Student: The target is a HepT family RNase toxin from a type VII toxin-antitoxin system of Exiguobacterium: MDNAVLHKIKTIENALRRIQDVYADAPNLLKDYTKLDSIIMNIQRACEASIDLSMYLVRTHKLGIPKSRRDGFRLLEEAHLIDVSLAISLINMIEFCRIAIHDDQAIDLNNLRKIINHQLEDFLTFILIVVQSDI

The starting binder is an antibody Fv: VH: EVQLVESGGGLVQPGGSLRLSCAASGFTFRSSAMSWVRQAPGKGLEWVSVILPRGKTGYADSVKGRFTISRHNSKNTLYLQMNSLRAEDTAVYYCARNEAGLKVWGQGTTVTVSS VL: DIVMTQSPSFLSASVGDRVTITCRASQGVYNFVAWYQQKPGKAPKLLIYAYFWLHSGVPSRFSGSGSGTEFTLTISSLQPEDFATYYCQQFDSGLLYTFGQGTKLEIK

Here is the predicted structure of the unmutated complex.
């Protein structure tokens, strides 16, 4: 396995471990903006590594020319490397982070709780697919 | 509503052949990696084989050269062709969907290899 | 094939105990280690994957840790429903997905 791929995989694992640790210590997330920011930044780190891994797969499997950095997930889904449910979940988390970090809008805490409780494991599903597809 | 249903098990003599099928529903079969796992009576789990969505395969050393995993994507069906069967192949055979682990398992089909 | 060796093979413990099951790989794996619970007459149930991540719906008393060749499943406070056999599994990039031999957990 390529060392660059392994580095991105470890980035995702480390981000998810940090989110798990911080969330366990902050059952009332609304009252601790430092912990909230830590969780959001670690979701962003997982998202950026996932985008990089998607581009790696698009290139190595010759799946065409992506229109943008996040268009890689569409190309992976069209090639049947990921299913539509996984592609939607990853794209939704990427969009959540873009809004939370770069736009001056209030954080949607209900959506954040949904991500933490139901969607973070999709990053792990994706990196297993990357490892399986890299061979 | 995700379901996996194995079939094709039965009694077969040593040296014989058998083909197992796994009918899949409730998910995008053609985009999923699929595995076969077996469990001999009173024994632990043994992974047998995997097939990726685009057709690449892996096999346990104990079955390599004798067993062939395959898939028919338009029929949502996974297969295991078992040739040159031995007594030690006696087991319950499960199909399972690969995600970040084996999240969804079938009920199993029993293969008995005996004279 | 990569061999996954669990210890102990058999464990007897009381309700409320902290129990630890260890799985050792014969060579390094990519941290893609899963843990399963199997009750008699049933298919296995996924507990933990990627060595540390608790699968949805699994009680928080279960946890996983490890790196390299050694991985650990911990139950922080054993409950009566935790009587089962536990398996580890590795997901090697060479498409070899071997299981450990199992650990039978009995309640005293």
């Amino acid at each position: 396995m390529d060392n660059a791929v392994l580095h991105k995989i470890k980035t995702i694992e480390n981000a998810l471990r940090r989110i798990q640790d911080v969330y366990a210590d902050a059952p009332n997330l609304l009252k601790d903006y430092t912990k909230l920011d830590s969780i959001i930044m670690n979701i962003q780190r997982a998202c950026e590594a996932s985008i990089d891994l998607s581009m790696y797969l698009v290139r190595t499997h010759k799946l065409g020319i992506p229109k943008s950095r996040r268009d890689g997930f569409r190309l992976l889904e069209e090639a049947h490397l990921i299913d539509v449910s996984l592609a939607i979940s990853l794209i939704n988390m990427i969009e959540f982070c873009r809004i939370a970090i770069h736009d001056d809008q209030a954080i949607d805490l209900n959506n954040l709780r949904k991500i933490i409780n139901h969607q973070l494991e999709d990053f792990l599903t994706f990196i297993l697919i990357v490892v399986q597809s890299d061979i | 509503e995700v379901q996996l249903v194995e079939s094709g098990g039965g009694l077969v003599q040593p040296g014989g052949s058998l083909r197992l099928s796994c009918a899949a529903s409730g998910f995008t079969f053609r985009s999923s990696a699929m595995s076969w796992v077996r469990q001999a009576p009173g024994k632990g789990l043994e992974w047998v084989s995997v097939i990726l969505p685009r057709g690449k395969t892996g096999y346990a050393d104990s079955v390599k050269g004798r067993f062939t995993i395959s898939r028919h994507n338009s029929k949502n069906t996974l297969y295991l062709q078992m040739n040159s069967l031995r007594a030690e192949d006696t087991a319950v055979y499960y199909c399972a969907r690969n995600e970040a682990g084996l999240k969804v398992w079938g009920q199993g089909t029993t293969v008995t290899v005996s004279s | 094939d990569i061999v996954m060796t669990q210890s102990p093979s058999f464990l007897s413990a009381s309700v409320g105990d902290r129990v630890t099951i260890t799985c050792r790989a014969s060579q390094g794996v990519y941290n893609f280690v899963a843990w399963y619970q199997q009750k008699p007459g049933k298919a296995p149930k996924l507990l933990i994957y990627a060595y540390f991540w608790l699968h949805s719906g699994v009680p928080s008393r279960f946890s996983g840790s490890g790196s390299g060749t050694e991985f650990t499943l911990t139950i922080s406070s054993l409950q009566p429903e935790d009587f089962a056999t536990y398996y580890c599994q590795q997901f090697d990039s060479g498409l070899l997905y071997t299981f450990g031999q199992g650990t039978k957990l009995e309640i005293k």

Where do they meet?

Tutor: Mainly on a helical face of the toxin. All the structures and effects here are computed predictions, plausible but not verified by measurement. HC and LC mark the binder's heavy and light chains, unmarked residues are the target's, and numbering runs sequentially along each chain.

The light chain covers a hydrophobic patch including Leu16, Leu124, Ile127, Leu128 and Val131, and hydrogen bonds to Arg17, Glu121 and Gln132 around it. The heavy chain meets the loop around His80, with salt bridges from HC Arg97 to Asp83 and from HC Lys103 to Glu121. Each variant is made from the incumbent, the best design so far, and compared with it.

Student: Is the Fv a worse binder after HC Thr28Tyr/Pro53Thr?

Tutor: Yes, it is predicted to bind worse, so the starting design stays. HC Tyr28 in CDR-H1 rests against Asp83, which threonine only grazes, and HC Thr53 in CDR-H2 turns a faint contact with His80 into a hydrogen bond to its backbone. However, HC Ser31 leaves His80 and LC His55 loses its bond to Glu121. Removing proline may also loosen the loop, but neither swap can be blamed alone.

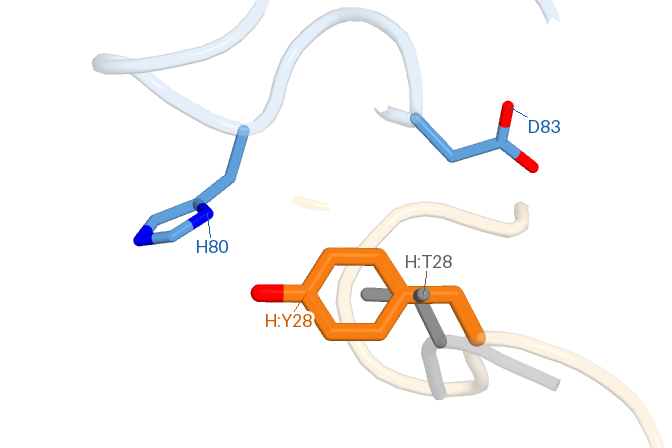
HC Thr28Tyr is shown near His80 and Asp83, with the old side chain gray, the new one orange and target residues blue. Here and below, any dashes link polar atoms that lie close in one sampled model; the discussion ignores those that don't recur across predictions.

Student: How does LC Asn31Ser alter the interaction?

Tutor: The modelled interaction is enhanced, and this variant becomes the incumbent. Asparagine at this CDR-L1 position hardly meets Glu13, whereas serine hydrogen bonds to it. The small hydroxyl probably fits the carboxylate better, and the gain comes despite LC His55 losing its bond to Glu121.

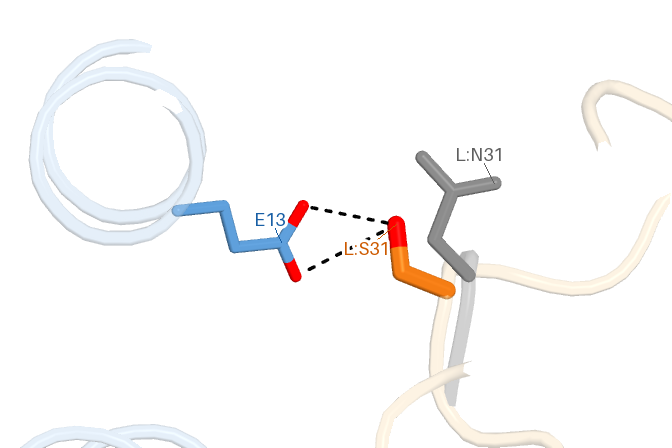
LC Asn31Ser is shown beside target Glu13.

Student: Is the effect of LC Tyr51Leu/Tyr97Asp on affinity positive, negative or null?

Tutor: Negative, by prediction, so both tyrosines stay. LC Tyr51 in CDR-L2 hydrogen bonds to Arg17, and LC Tyr97 in CDR-L3 to Gln132. Their shorter replacements merely brush those partners. New packing of HC Ala100 on Leu128 and LC Ser93 on Val131 apparently cannot compensate.

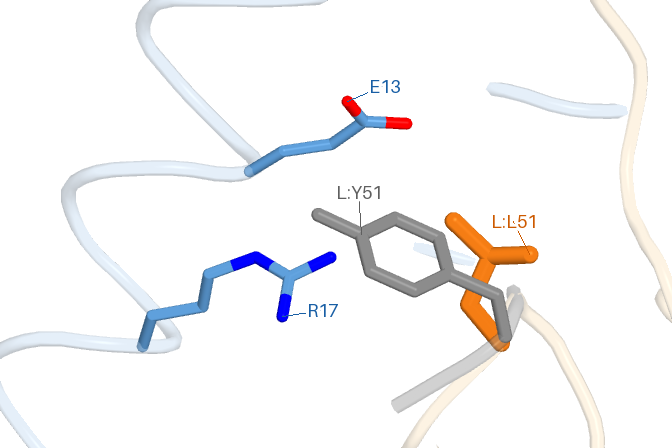
LC Tyr51Leu is shown with target Glu13 and Arg17.

Student: What's the likely effect of HC Ser31Arg?

Tutor: A large predicted loss in binding, and the swap is dropped. This CDR-H1 serine nestles against His80 and Asp83. The arginine cannot be placed reliably, so its contacts are unknown. A long, charged side chain may simply lack room there.

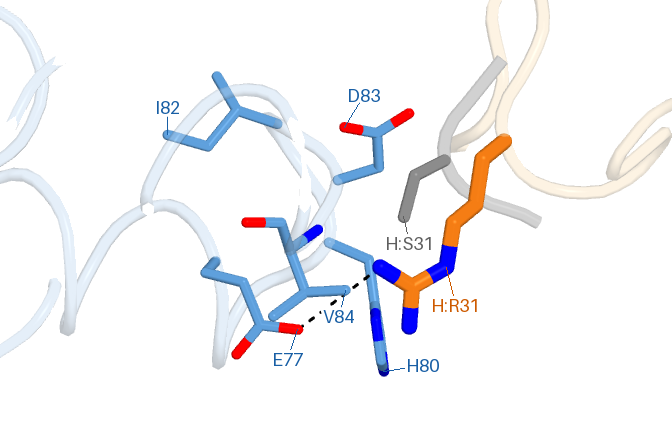
HC Ser31Arg is shown with target Glu77, His80, Ile82, Asp83 and Val84.

Student: Does LC Phe52Tyr weaken the interaction?

Tutor: Yes, it is predicted to weaken it greatly, so the incumbent holds. The CDR-L2 phenylalanine lies against Glu13, Leu16 and Arg17, while tyrosine keeps only Arg17. Perhaps the added hydroxyl is poorly accommodated near nonpolar Leu16 and displaces the ring.

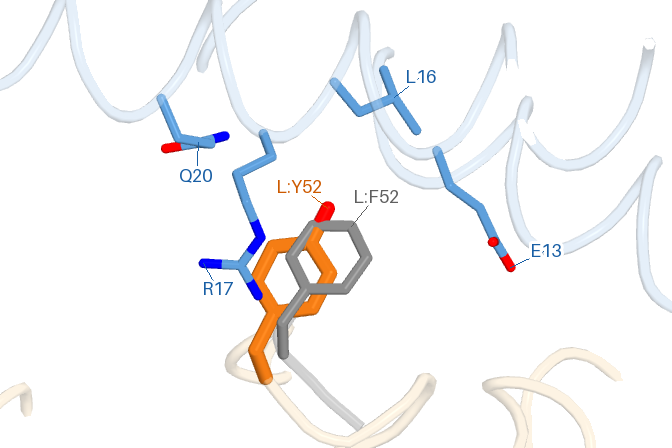
LC Phe52Tyr is shown with target Glu13, Leu16, Arg17 and Gln20.

Student: Is LC Phe52Trp/His55Gln a worse binder than the incumbent?

Tutor: No, it is computed to bind better, and both swaps carry forward. LC Trp52 keeps the phenylalanine's contacts, reaches Leu124 and hydrogen bonds to Gln20, as suits a broad ring with an NH donor. Further along CDR-L2, LC His55 skims Glu121, while LC Gln55 finds no stable partner. LC Tyr49 also stops packing against Glu121. The contacts point toward the tryptophan, but no variant isolates it.

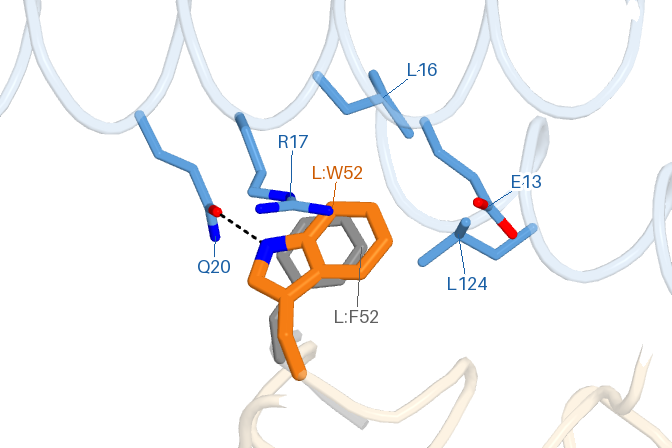
LC Phe52Trp is shown with target Glu13, Leu16, Arg17, Gln20 and Leu124.

Student: How does HC Lys56Leu/LC Ser93Ala change the interaction?

Tutor: The predicted interaction is greatly diminished, and neither swap is kept. The local changes hardly explain so large a drop. In CDR-H2, HC Leu56 grazes Ile135 where lysine grazes Asp134, and in CDR-L3, LC Ala93 gives up serine's faint contacts with Val131 and Asp134. The cost may lie at LC Tyr30, which loses its packing on Ile9 and Val131 and its bond to Glu13, even though LC Ser31 regains a bond to Glu13 and LC Phe32 picks up Val131.

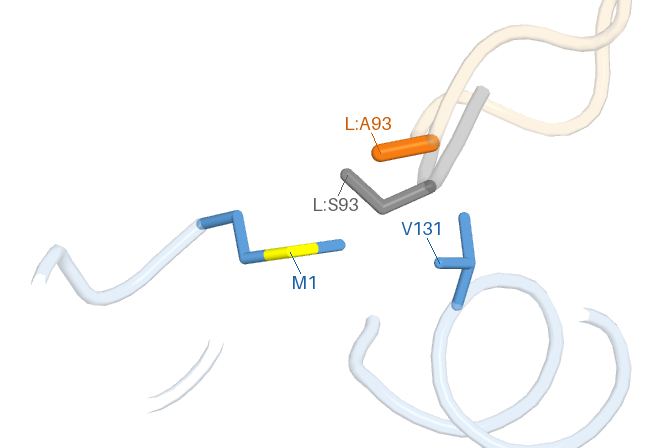
LC Ser93Ala is shown with target Met1 and Val131.

Student: Is HC Glu99Gln/LC Tyr49Ile positive, negative or null for affinity?

Tutor: Positive in the prediction, making this the incumbent. The framework residue LC Tyr49 bonds to Glu121 and leans on Leu124, whereas isoleucine packs against both. LC Trp53 and LC Gln55 now hydrogen bond to Glu121, and HC Lys56 settles on Ile135, though LC Trp52 leaves Leu124 and LC Trp53 leaves Leu16. In CDR-H3, HC Glu99 brushes Thr125 and Leu128, and glutamine only Thr125. A smaller neighbor may open Glu121 to other donors, and removing a negative charge may suit this acidic spot, but the two effects cannot be separated.

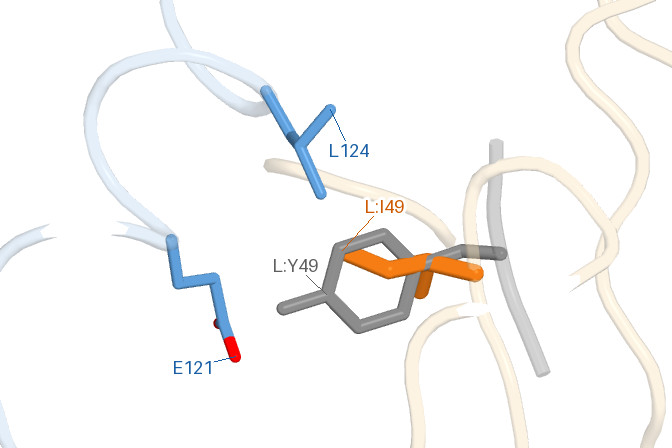
LC Tyr49Ile is shown with target Glu121 and Leu124.

Student: What should we expect from LC Ile49Lys/Ser93His?

Tutor: A loss in binding is expected, so the incumbent stays. LC Lys49 keeps Leu124 and replaces packing on Glu121 with a salt bridge. But LC His93 only skims Val131 and Gln132, where serine sits against Val131, and the bonds from HC Arg54 to Ala79 and LC Tyr30 to Glu13 disappear. The new bridge may add little because Glu121 already pairs with HC Lys103.

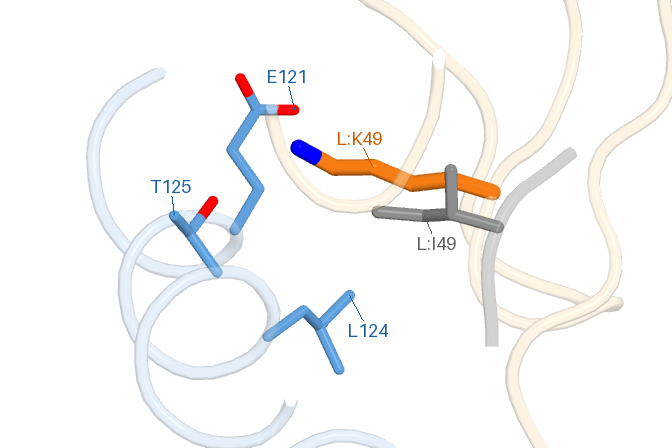
LC Ile49Lys is shown with target Glu121, Leu124 and Thr125.

Student: Does HC Lys56Arg weaken the interaction?

Tutor: No, the modelled interaction is essentially unaffected, and lysine stays. Arginine trades packing on Ile135 for a hydrogen bond to the Asp134 backbone, while LC Trp53 recovers Leu16. The target's tail seems to accept either long, positive side chain.

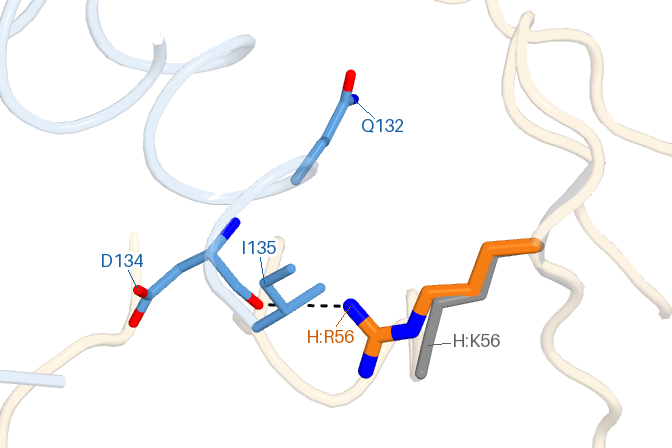
HC Lys56Arg is shown with target Gln132, Asp134 and Ile135.

Student: Does HC Leu52Phe/LC Phe32Met bind worse than the incumbent?

Tutor: Yes, it is predicted to, and it is set aside. HC Phe52 in CDR-H2 keeps leucine's contact with Gln132 and adds Ile135, and HC Ser31 gains a bond to His80. In CDR-L1, LC Met32 holds Ile127 and Leu128 but loses the ring's contact with Leu124, and LC Trp53 loses its bond to Glu121. These central losses may outweigh the gains at the edge.

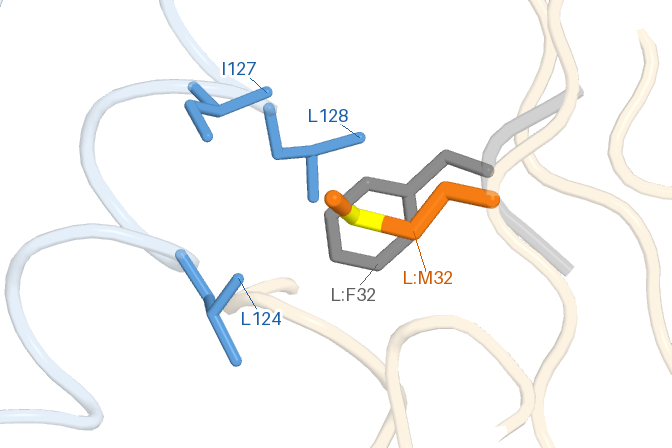
LC Phe32Met is shown with target Leu124, Ile127 and Leu128.

Student: What does HC Arg54Gly/Lys56Arg do to the interaction?

Tutor: It leaves the predicted interaction about the same, and the incumbent remains. HC Gly54 gives up arginine's bond to the Ala79 backbone and its packing on Leu81. HC Arg56 hovers near Gln132, Asp134 and Ile135 instead of resting on Ile135. Meanwhile LC Trp52 regains Leu124 and LC Trp53 regains Leu16. Since HC Lys56Arg alone is also neutral, HC Arg54 in CDR-H2 appears dispensable despite its contacts.

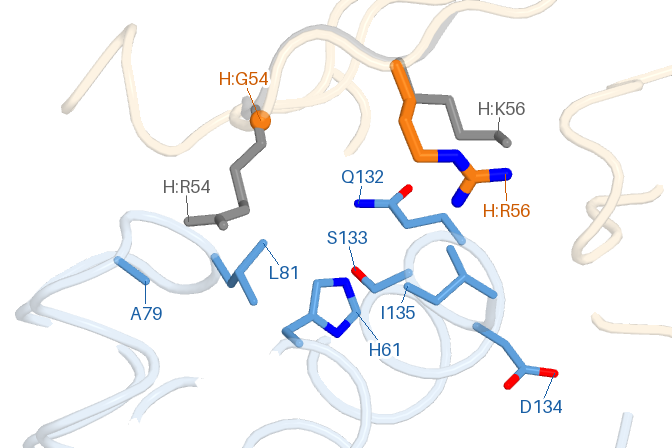
HC Arg54Gly/Lys56Arg is shown with target residues including Ala79, Leu81, Gln132, Asp134 and Ile135.

Student: Is the effect of HC Ala100Ser/LC Phe32Leu positive, negative or null?

Tutor: Roughly null as computed, so neither is adopted. HC Ser100 in CDR-H3 replaces alanine's packing on Thr125 with hydrogen bonds to its side chain and backbone. LC Leu32 keeps Ile127 and Leu128 while exchanging Leu124 for Val131, and LC Trp53 picks up Leu16. The new bonds may only repay the cost of taking a hydroxyl out of water.

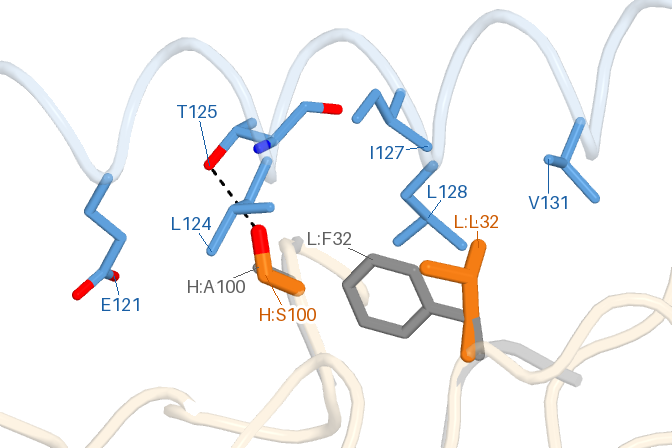
HC Ala100Ser/LC Phe32Leu is shown with target Glu121, Leu124, Thr125, Ile127, Leu128 and Val131.

Student: What's the likely effect of HC Leu52Ile/LC Phe32Leu?

Tutor: No real change in predicted binding, so the incumbent stands. HC Ile52 meets Gln132 as leucine does. LC Leu32 holds Ile127 and Leu128 without Leu124, and HC Arg54 loses its bond to Ala79. This suggests that losing Leu124 does not by itself explain the setback in the methionine variant.

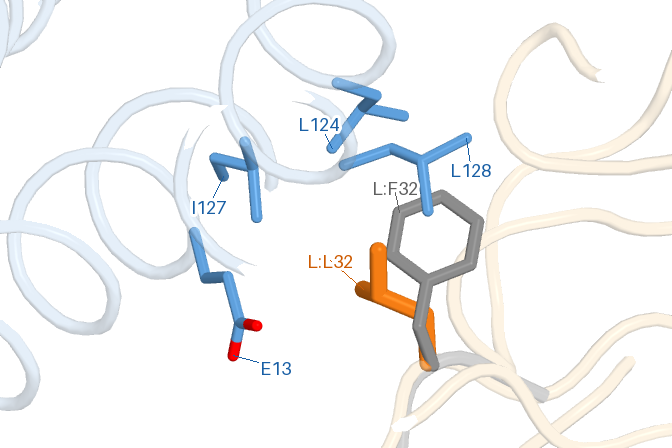
LC Phe32Leu is shown with target Glu13, Leu124, Ile127 and Leu128.

Student: Which design is best overall?

Tutor: The one carrying HC Glu99Gln and LC Asn31Ser/Tyr49Ile/Phe52Trp/His55Gln. It is predicted to bind far better than the start, with a confidently modelled interface. Its sequence is: VH: EVQLVESGGGLVQPGGSLRLSCAASGFTFRSSAMSWVRQAPGKGLEWVSVILPRGKTGYADSVKGRFTISRHNSKNTLYLQMNSLRAEDTAVYYCARNQAGLKVWGQGTTVTVSS VL: DIVMTQSPSFLSASVGDRVTITCRASQGVYSFVAWYQQKPGKAPKLLIIAYWWLQSGVPSRFSGSGSGTEFTLTISSLQPEDFATYYCQQFDSGLLYTFGQGTKLEIK

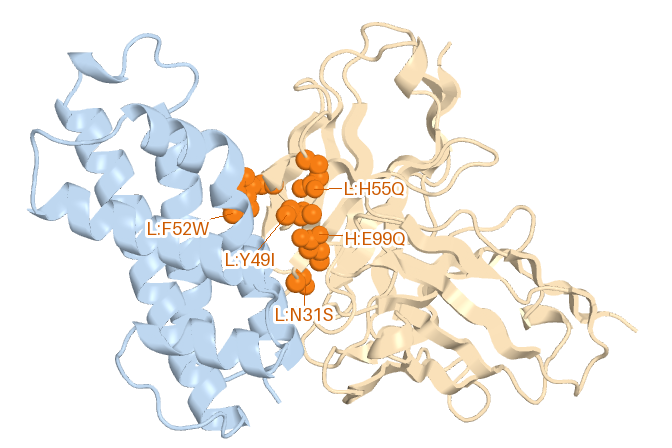
The whole final complex is shown with the target pale blue, the binder pale orange and side chains that differ from the start as orange spheres.

Student: So what does this target want from a binder?

Tutor: The predictions favor hydrophobic cover over Leu124, Ile127 and Leu128, supplied by LC Ile49, LC Trp53, LC Phe91 and phenylalanine or leucine at LC 32. They favor aromatics that also hydrogen bond along the neighboring helix: LC Tyr30 at Glu13, LC Tyr51 at Arg17 and LC Trp52 at Gln20. Serine is preferred to asparagine at LC 31, although its own bond to Glu13 does not persist. Asp83 and Glu121 pair with positive HC Arg97 and HC Lys103, with neutral donors also around Glu121, and LC Tyr97 bonds to Gln132.

They argue most clearly against arginine at HC 31 and tyrosine at LC 52. Paired swaps also caution against shortening LC Tyr51 and LC Tyr97 or replacing LC Ser93. HC 54 looks tolerant, and HC 56 takes lysine or arginine. Throughout, an added hydrogen bond or salt bridge does not ensure a predicted gain, so weigh it against what shifts elsewhere.